# Shaping a minibinder for the nucleoid-associated protein EYN93_15730

The binder covers a largely helical surface of EYN93_15730, a nucleoid-associated protein from a Planctomycetaceae bacterium. This surface brings together the target's N-terminal region and residues near its C-terminus, mixing nonpolar side chains with polar and charged ones.

Target sequence: MFKSIGNMNALMKKAQEMGGRVEELNGRLESETVSGSAGGGMVSVSMTGLGDVISVSIDPQLVEKNECEMIEDLVRAAVNEAREKTKSLHARLTQEMTAELGIPGLTEALENLEPLDDA

The starting design, a 63-residue minibinder with four helices: SPEVVREIAARLDPRSRRRYGFLVALEMAKEMPPEDYEELYEFLEEEFGDAELVEAFRRFLSQ

This is the structural model for those sequences.
């Protein structure tokens, strides 16, 4: 029971507005894509902002040379680059969502709630 | 009503749900004195069941 809250109707309206903004952020992350590449473009990986891989592209010359270990290394590098770009996209969209609220440190706090491990 | 918050939270993926809870709790905190903040932490625990959210929110308010 929140006896200190004097205007529950206004609070609930804000809660609905916040829900809409969070849903919009998630929708944009689902629809926007980033890509990472390695080996001068011989390997390319495309992801949504949520980290779902859309496609992996490997240059046929790399396959024809039967260099499995190099392919594996380049895929890892391309995925890691794409992952870093999802972090940047997430940060930009979070800043856009929170800019209107004017609360110091909020963007950083929200980004830190779901840290991506990039040791 | 907590039901509105619960319904919205239920539609969100886990990452979005955590953000939503943080923002809702911030709005609630604006309307109450700090001695009542334990009610906010209980609300977050009950509605979101997310210990990392509660800990992050406590940390943010202590700044």
């Amino acid at each position: 029971m929140f006896k200190s809250i004097g205007n529950m109707n206004a609070l609930m309206k804000k809660a609905q507005e916040m829900g809409g903004r969070v849903e919009e952020l998630n929708g944009r992350l689902e629809s926007e894509t980033v890509s990472g590449s390695a080996g001068g473009g011989m390997v390319s990986v495309s992801m949504t902002g949520l980290g779902d891989v859309i496609s992996v592209s490997i240059d046929p010359q790399l396959v024809e040379k039967n260099e499995c270990e190099m392919i594996e290394d380049l895929v890892r590098a391309a995925v890691n680059e794409a992952r870093e770009k999802t972090k940047s996209l997430h940060a930009r969209l979070t800043q856009e969502m929170t800019a209107e609220l004017g609360i110091p440190g909020l963007t950083e706090a929200l980004e830190n709630l779901e840290p991506l491990d990039d040791a | 009503s907590p039901e509105v918050v619960r319904e919205i939270a239920a539609r969100l993926d886990p990452r979005s749900r955590r953000r939503y809870g943080f923002l809702v709790a911030l709005e609630m905190a604006k309307e109450m004195p700090p001695e009542d903040y334990e009610e906010l932490y209980e609300f977050l625990e009950e509605e979101f069941g997310d210990a990392e959210l509660v800990e992050a929110f406590r940390r943010f308010l202590s700044q």

All structures, and the effect of every substitution, are inferred by computation rather than measured. Each step alters the parent sequence, meaning the best design so far.

## Helix 2 and the binder's C-terminal half

Problem: What happens on changing arginine 19 to aspartate in the binder's helix 2?

Solution: Predicted affinity holds about level, and the parent sequence stays. Arg19 lies against target Leu25 and hydrogen-bonds to His90, whereas Asp19 only grazes them. A new hydrogen bond from binder Ser16 to target Asn26 may offset the loss.

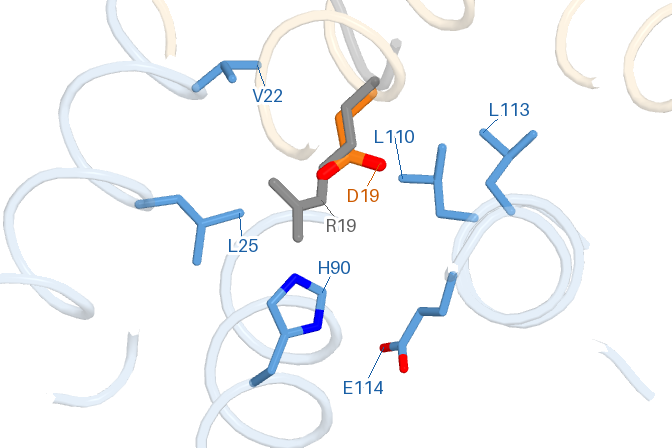
Arginine 19 (gray) to aspartate (orange), with target residues including Leu25, His90 and Leu110 in blue. The close-ups each come from a single predicted structure, whose polar contacts are dashed; some don't hold up in repeat predictions, and the text doesn't count them.

Problem: How does phenylalanine 60 to leucine, in helix 4, fare?

Solution: It is predicted to diminish binding, so Phe60 remains. The ring spans target Ile103, Gly105, Leu106 and Ala109, while leucine keeps only Gly105 and Ala109. The smaller side chain probably covers too little of this nonpolar patch, even though binder Leu26 now reaches Ile103.

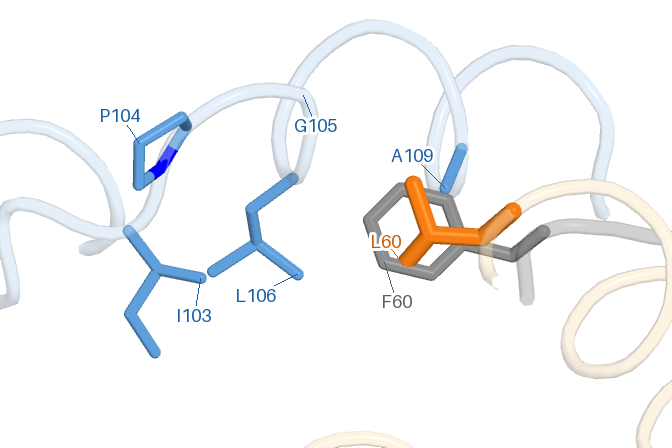
Phenylalanine 60 to leucine, beside target Ile103, Gly105, Leu106 and Ala109.

Problem: Back in helix 2, what does arginine 19 to methionine do?

Solution: Predicted affinity rises, and Met19 enters the parent sequence. It gives up the hydrogen bond to target His90 but keeps Leu25 and adds Leu110. A flexible, uncharged chain seems to suit the space between these leucines better than either arginine or aspartate.

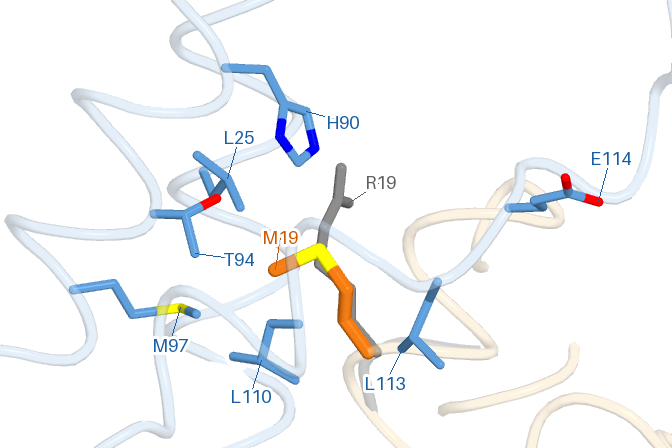
Arginine 19 to methionine, among target Leu25, His90 and Leu110.

Problem: Does glutamate 39 to valine, in helix 3, make a difference?

Solution: Predicted binding is essentially unchanged, and Glu39 stays. Glutamate only skims target Met1, Phe2 and Lys3, and valine brushes Phe2 alone, so there is apparently little to lose.

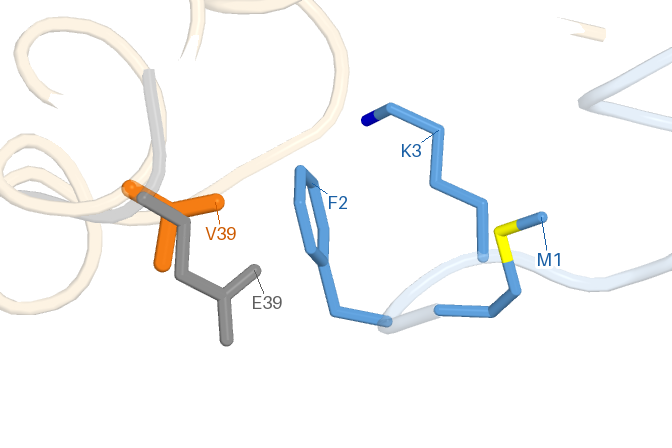
Glutamate 39 to valine, near target Met1, Phe2 and Lys3.

Problem: What about glutamine 63 to asparagine, at the binder's C-terminus?

Solution: Predicted affinity stays much the same, and the substitution is set aside. Neither amide makes lasting contact with the target, which probably explains why its length matters so little.

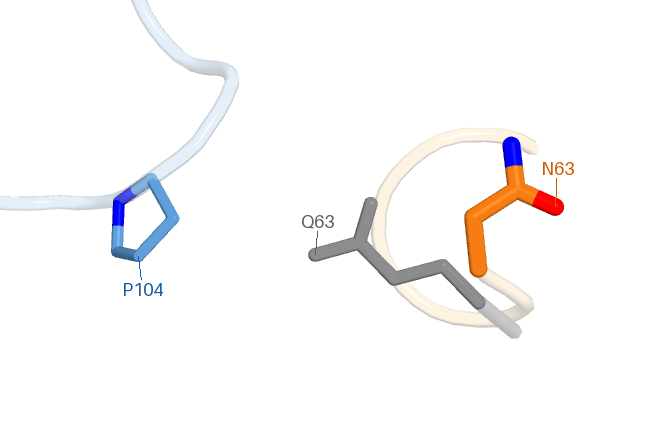
Glutamine 63 to asparagine, with target Pro104.

## The start of helix 2 and its preceding loop

Problem: What follows from changing tyrosine 20 to valine in helix 2?

Solution: Predicted affinity falls, and Tyr20 is retained. Tyrosine hydrogen-bonds to the backbone of target Ala15 and lies over Met18 and Gly19, where glycine's lack of a side chain likely leaves room for a ring. Valine reaches only target Val22, and new hydrogen bonds from binder Asp13 and Ser16 to target Asn26 do not appear to compensate.

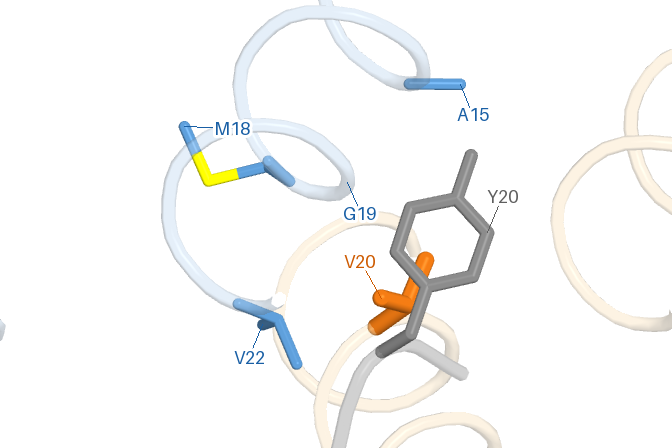
Tyrosine 20 to valine, facing target Ala15, Met18, Gly19 and Val22.

Problem: How does the design respond to serine 16 to leucine, in the loop before helix 2?

Solution: This step is predicted to boost binding, and Leu16 joins Met19 in the parent sequence. Serine hardly reaches target Val22 and Asn26, whereas leucine settles against Asn26, Leu29 and Leu50, plausibly burying nonpolar surface that was left open. Its neighbors may help too: the backbone of binder Asp13 gains a hydrogen bond to target Asn26, and binder Arg15 gains one to the backbone of target Leu50.

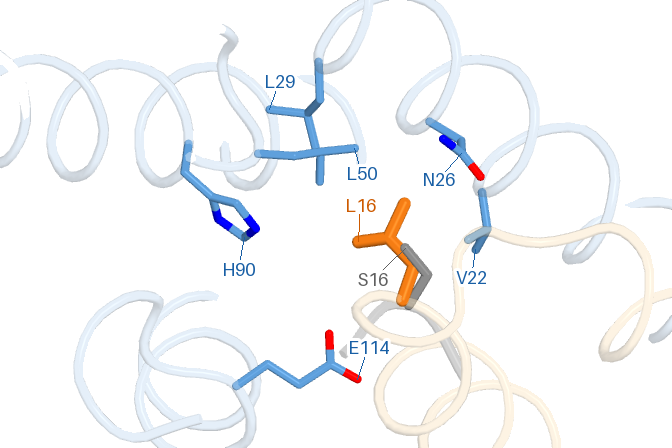
Serine 16 to leucine, with target Val22, Asn26, Leu29 and Leu50.

Problem: What is the effect of methionine 19 to leucine in helix 2?

Solution: Predicted affinity falls, so Met19 stays. Leucine keeps target Leu110 and picks up Val22 and Met97, but loses Leu25 and a backbone hydrogen bond to Glu114. The nearby salt bridge from binder Arg15 to target Asp52 also goes. Since both side chains are nonpolar, shape is the likely cause, with the branched one seating this region differently.

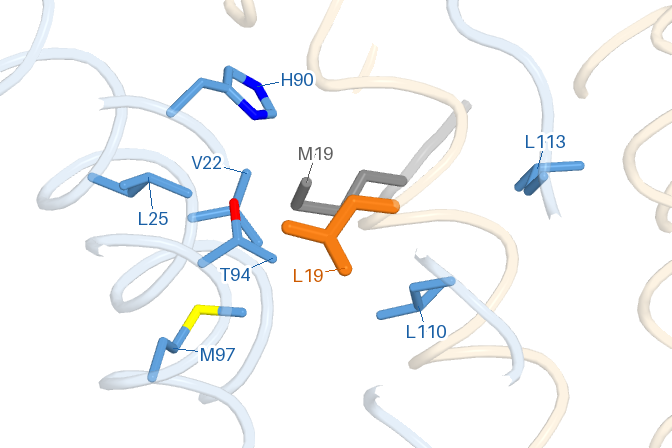
Methionine 19 to leucine, among target Val22, Leu25, Met97 and Leu110.

## Along the target's N-terminal region

Problem: What comes of changing glutamate 39 to aspartate in helix 3?

Solution: Predicted binding holds steady, and the parent sequence keeps Glu39. In this comparison both acids rest against target Phe2. Together with the valine result, this suggests a tolerant position.

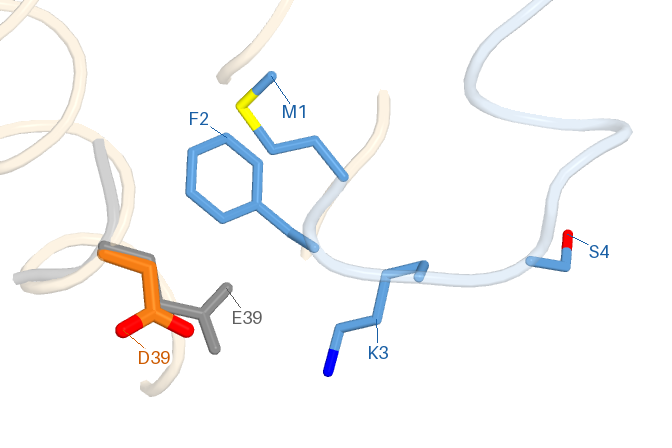
Glutamate 39 to aspartate, beside target Met1, Phe2, Lys3 and Ser4.

Problem: Does valine 5 to isoleucine, in helix 1, alter anything?

Solution: There is no appreciable shift in predicted affinity, and Val5 remains. Valine makes glancing contact with target Ala15, and isoleucine with Met12 and Ala15. The extra carbon seems insufficient to close the gap.

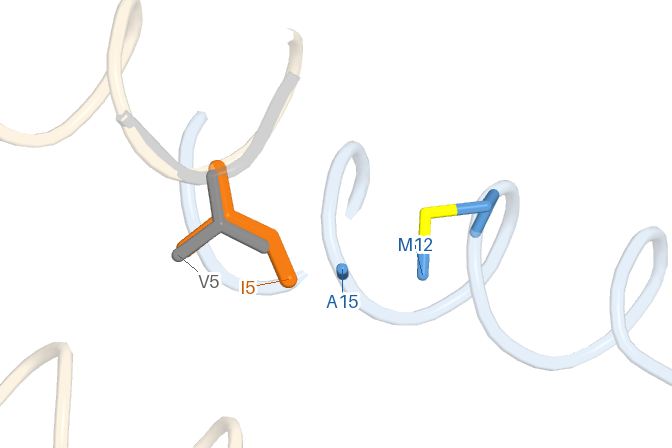
Valine 5 to isoleucine, near target Met12 and Ala15.

Problem: How does tyrosine 20 to glutamine, in helix 2, turn out?

Solution: It is predicted to diminish binding sharply and is discarded. Glutamine keeps target Val22 but loses Met18, Gly19 and the hydrogen bond to the Ala15 backbone. As with valine, the likely problem is that it cannot match tyrosine's reach and flat surface, even though it can form hydrogen bonds.

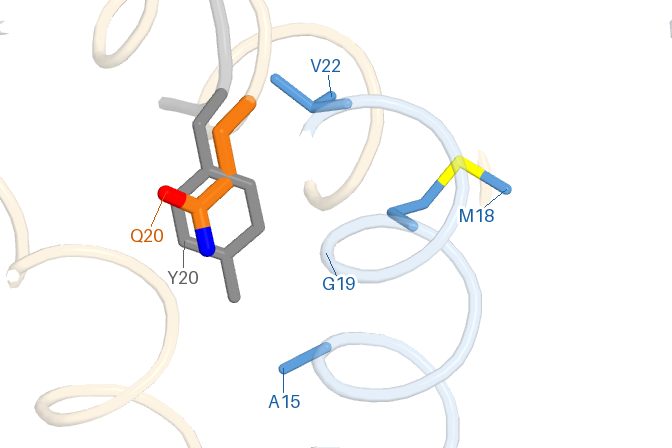
Tyrosine 20 to glutamine, facing target Ala15, Met18, Gly19 and Val22.

Problem: Farther along helix 2, what does glutamate 27 to isoleucine do?

Solution: Predicted affinity rises, and Ile27 is carried forward with Leu16 and Met19. In the parent sequence, glutamate leans only on target Lys14, while isoleucine also engages Leu11 and Met18. This added nonpolar contact appears to outweigh a lost salt bridge between binder Glu31 and target Lys14. A nearby lysine need not call for an acid, since much of its side chain is hydrocarbon.

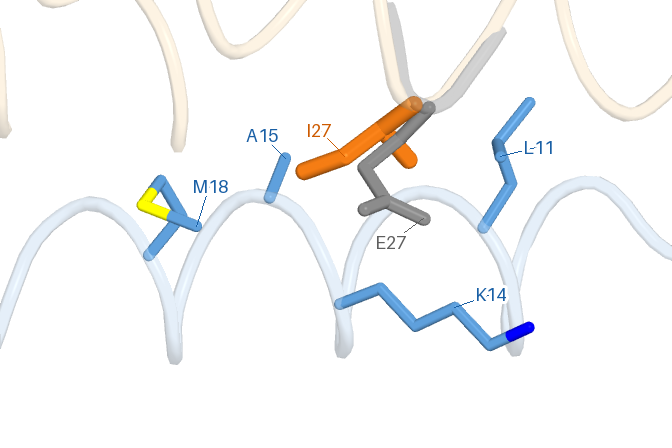
Glutamate 27 to isoleucine, with target Leu11, Lys14, Ala15 and Met18.

Problem: What happens with leucine 23 to serine, in the middle of helix 2?

Solution: Predicted affinity falls steeply, and Leu23 is kept. Leucine links target Met18 with Leu106 and Leu110, which lie far from it in sequence, while serine touches Met18 alone. The small polar group probably leaves a hollow in the nonpolar center of the interface.

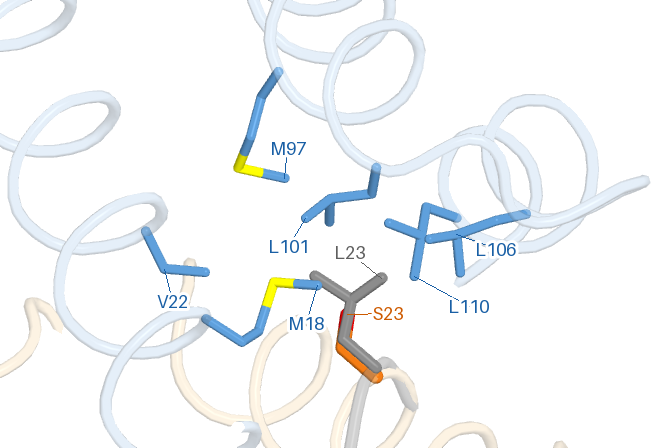
Leucine 23 to serine, among target Met18, Leu106 and Leu110.

Problem: And leucine 40 to lysine, in helix 3?

Solution: This substitution is predicted to diminish binding greatly, so Leu40 stays. Leucine only brushes target Phe2, and lysine has no persistent target contact. Elsewhere, binder Glu39 loses Phe2 while binder Glu31 regains its salt bridge to target Lys14. These contacts do not explain so large a drop, though the charge might disturb the binder's own packing.

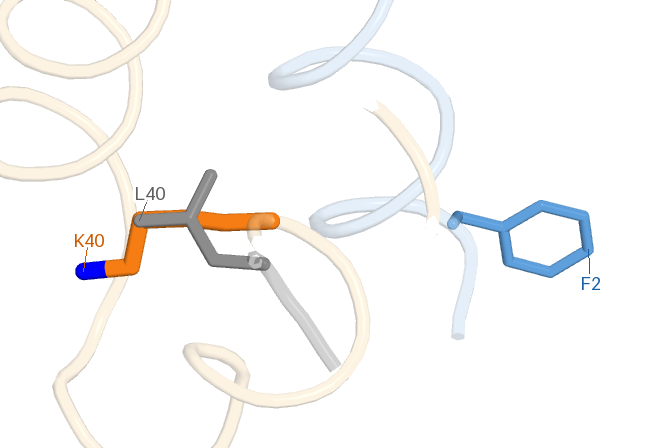
Leucine 40 to lysine, with target Phe2.

## The flanks of the interface

Problem: What results from changing isoleucine 8 to leucine in helix 1?

Solution: Predicted affinity falls, leaving Ile8 in place. Isoleucine meets target Gln16 and Gly19, but leucine meets only Gln16. The two are isomers, so the position of the branch presumably decides how closely they fit the target helix.

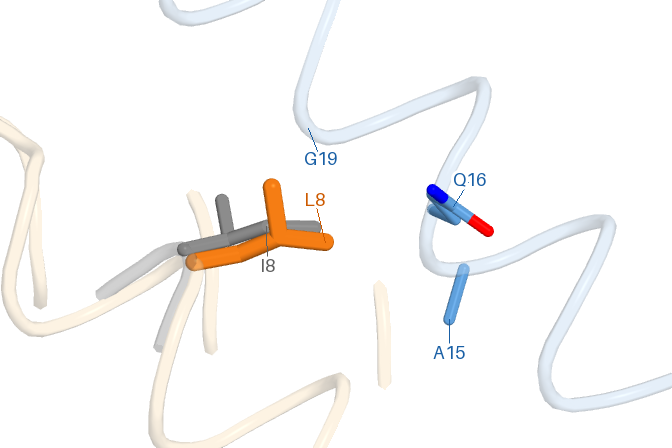
Isoleucine 8 to leucine, beside target Ala15, Gln16 and Gly19.

Problem: How does aspartate 13 to phenylalanine, in the loop after helix 1, fare?

Solution: The step is predicted to diminish binding and is not adopted. Phenylalanine removes a close approach of like charges with target Glu30, keeps the backbone hydrogen bond to Asn26, and lies against Asn26, Glu30 and Leu50. However, binder Arg15 loses its salt bridge to target Asp52 and its contact with Pro115, and binder Leu16 loses target Leu50. The ring may gain its contacts at its neighbors' expense.

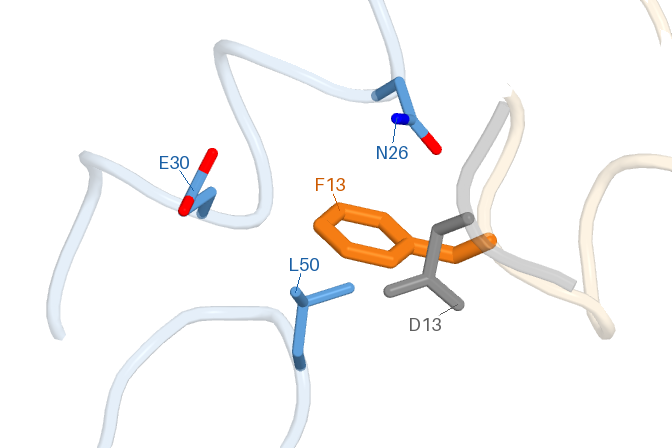
Aspartate 13 to phenylalanine, near target Asn26, Glu30 and Leu50.

Problem: In the same loop, what does leucine 16 to asparagine do?

Solution: Predicted affinity falls, and Leu16 remains. Asparagine hydrogen-bonds to target Asn26 and His90 but abandons leucine's close fit against Asn26, Leu29 and Leu50. As serine also trails leucine, nonpolar bulk seems more valuable here than polar bonds.

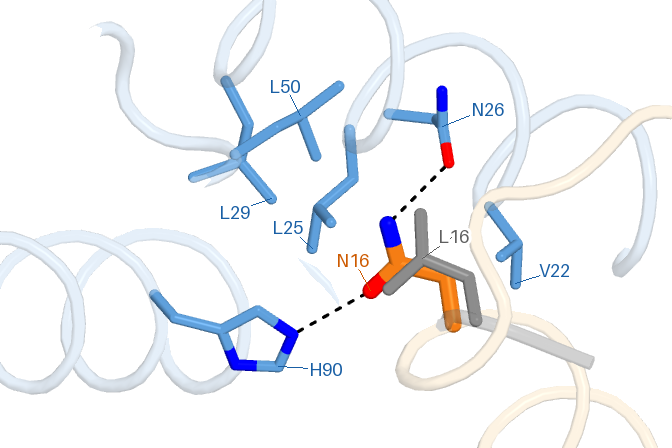
Leucine 16 to asparagine, with target Asn26, Leu29, Leu50 and His90.

Problem: What is the effect of leucine 40 to threonine in helix 3?

Solution: Predicted binding is about the same, and the parent sequence stands. Like lysine, threonine loses the faint contact with target Phe2. That contact therefore looks dispensable, and lysine's penalty more likely comes from its charge or length.

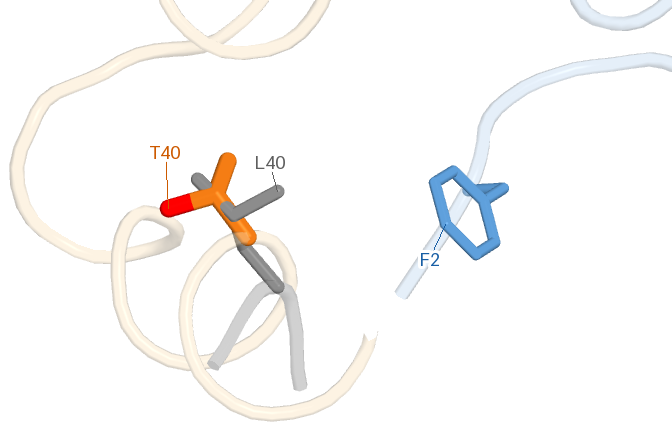
Leucine 40 to threonine, with target Phe2.

## The whole interface

The best design combines serine 16 to leucine, arginine 19 to methionine and glutamate 27 to isoleucine. Its predicted affinity is far above that of the starting design, and its interface is modelled with confidence.

Final sequence: SPEVVREIAARLDPRLRRMYGFLVALIMAKEMPPEDYEELYEFLEEEFGDAELVEAFRRFLSQ

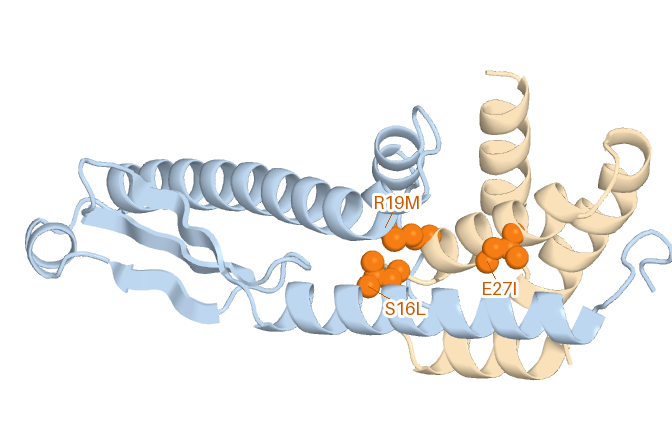
The final complex, with the target pale blue, the binder pale orange and the substituted side chains Leu16, Met19 and Ile27 as orange spheres.

The predictions favor a nonpolar face along the binder's helix 2 and the preceding loop. They prefer leucine at 16 for target Leu29 and Leu50, flexible methionine at 19 for Leu25 and Leu110, leucine at 23 for Met18, Leu106 and Leu110, and isoleucine at 27 for Leu11, Lys14 and Met18. Aromatic rings are favored at binder positions 20, where tyrosine also hydrogen-bonds to the target backbone, and 60, with isoleucine preferred at 8. Binder Phe22, Leu26 and Met28 extend the modelled nonpolar face, and binder Arg11 and Arg15 form salt bridges with target Glu23 and Asp52, though no step tests these positions.

Binder positions 5, 39 and 63 tolerate the substitutions tried. The predictions argue against shrinking the side chains at 20, 23 or 60, placing a small polar residue at 16, using leucine at 8 or 19, and introducing phenylalanine at 13 or lysine at 40.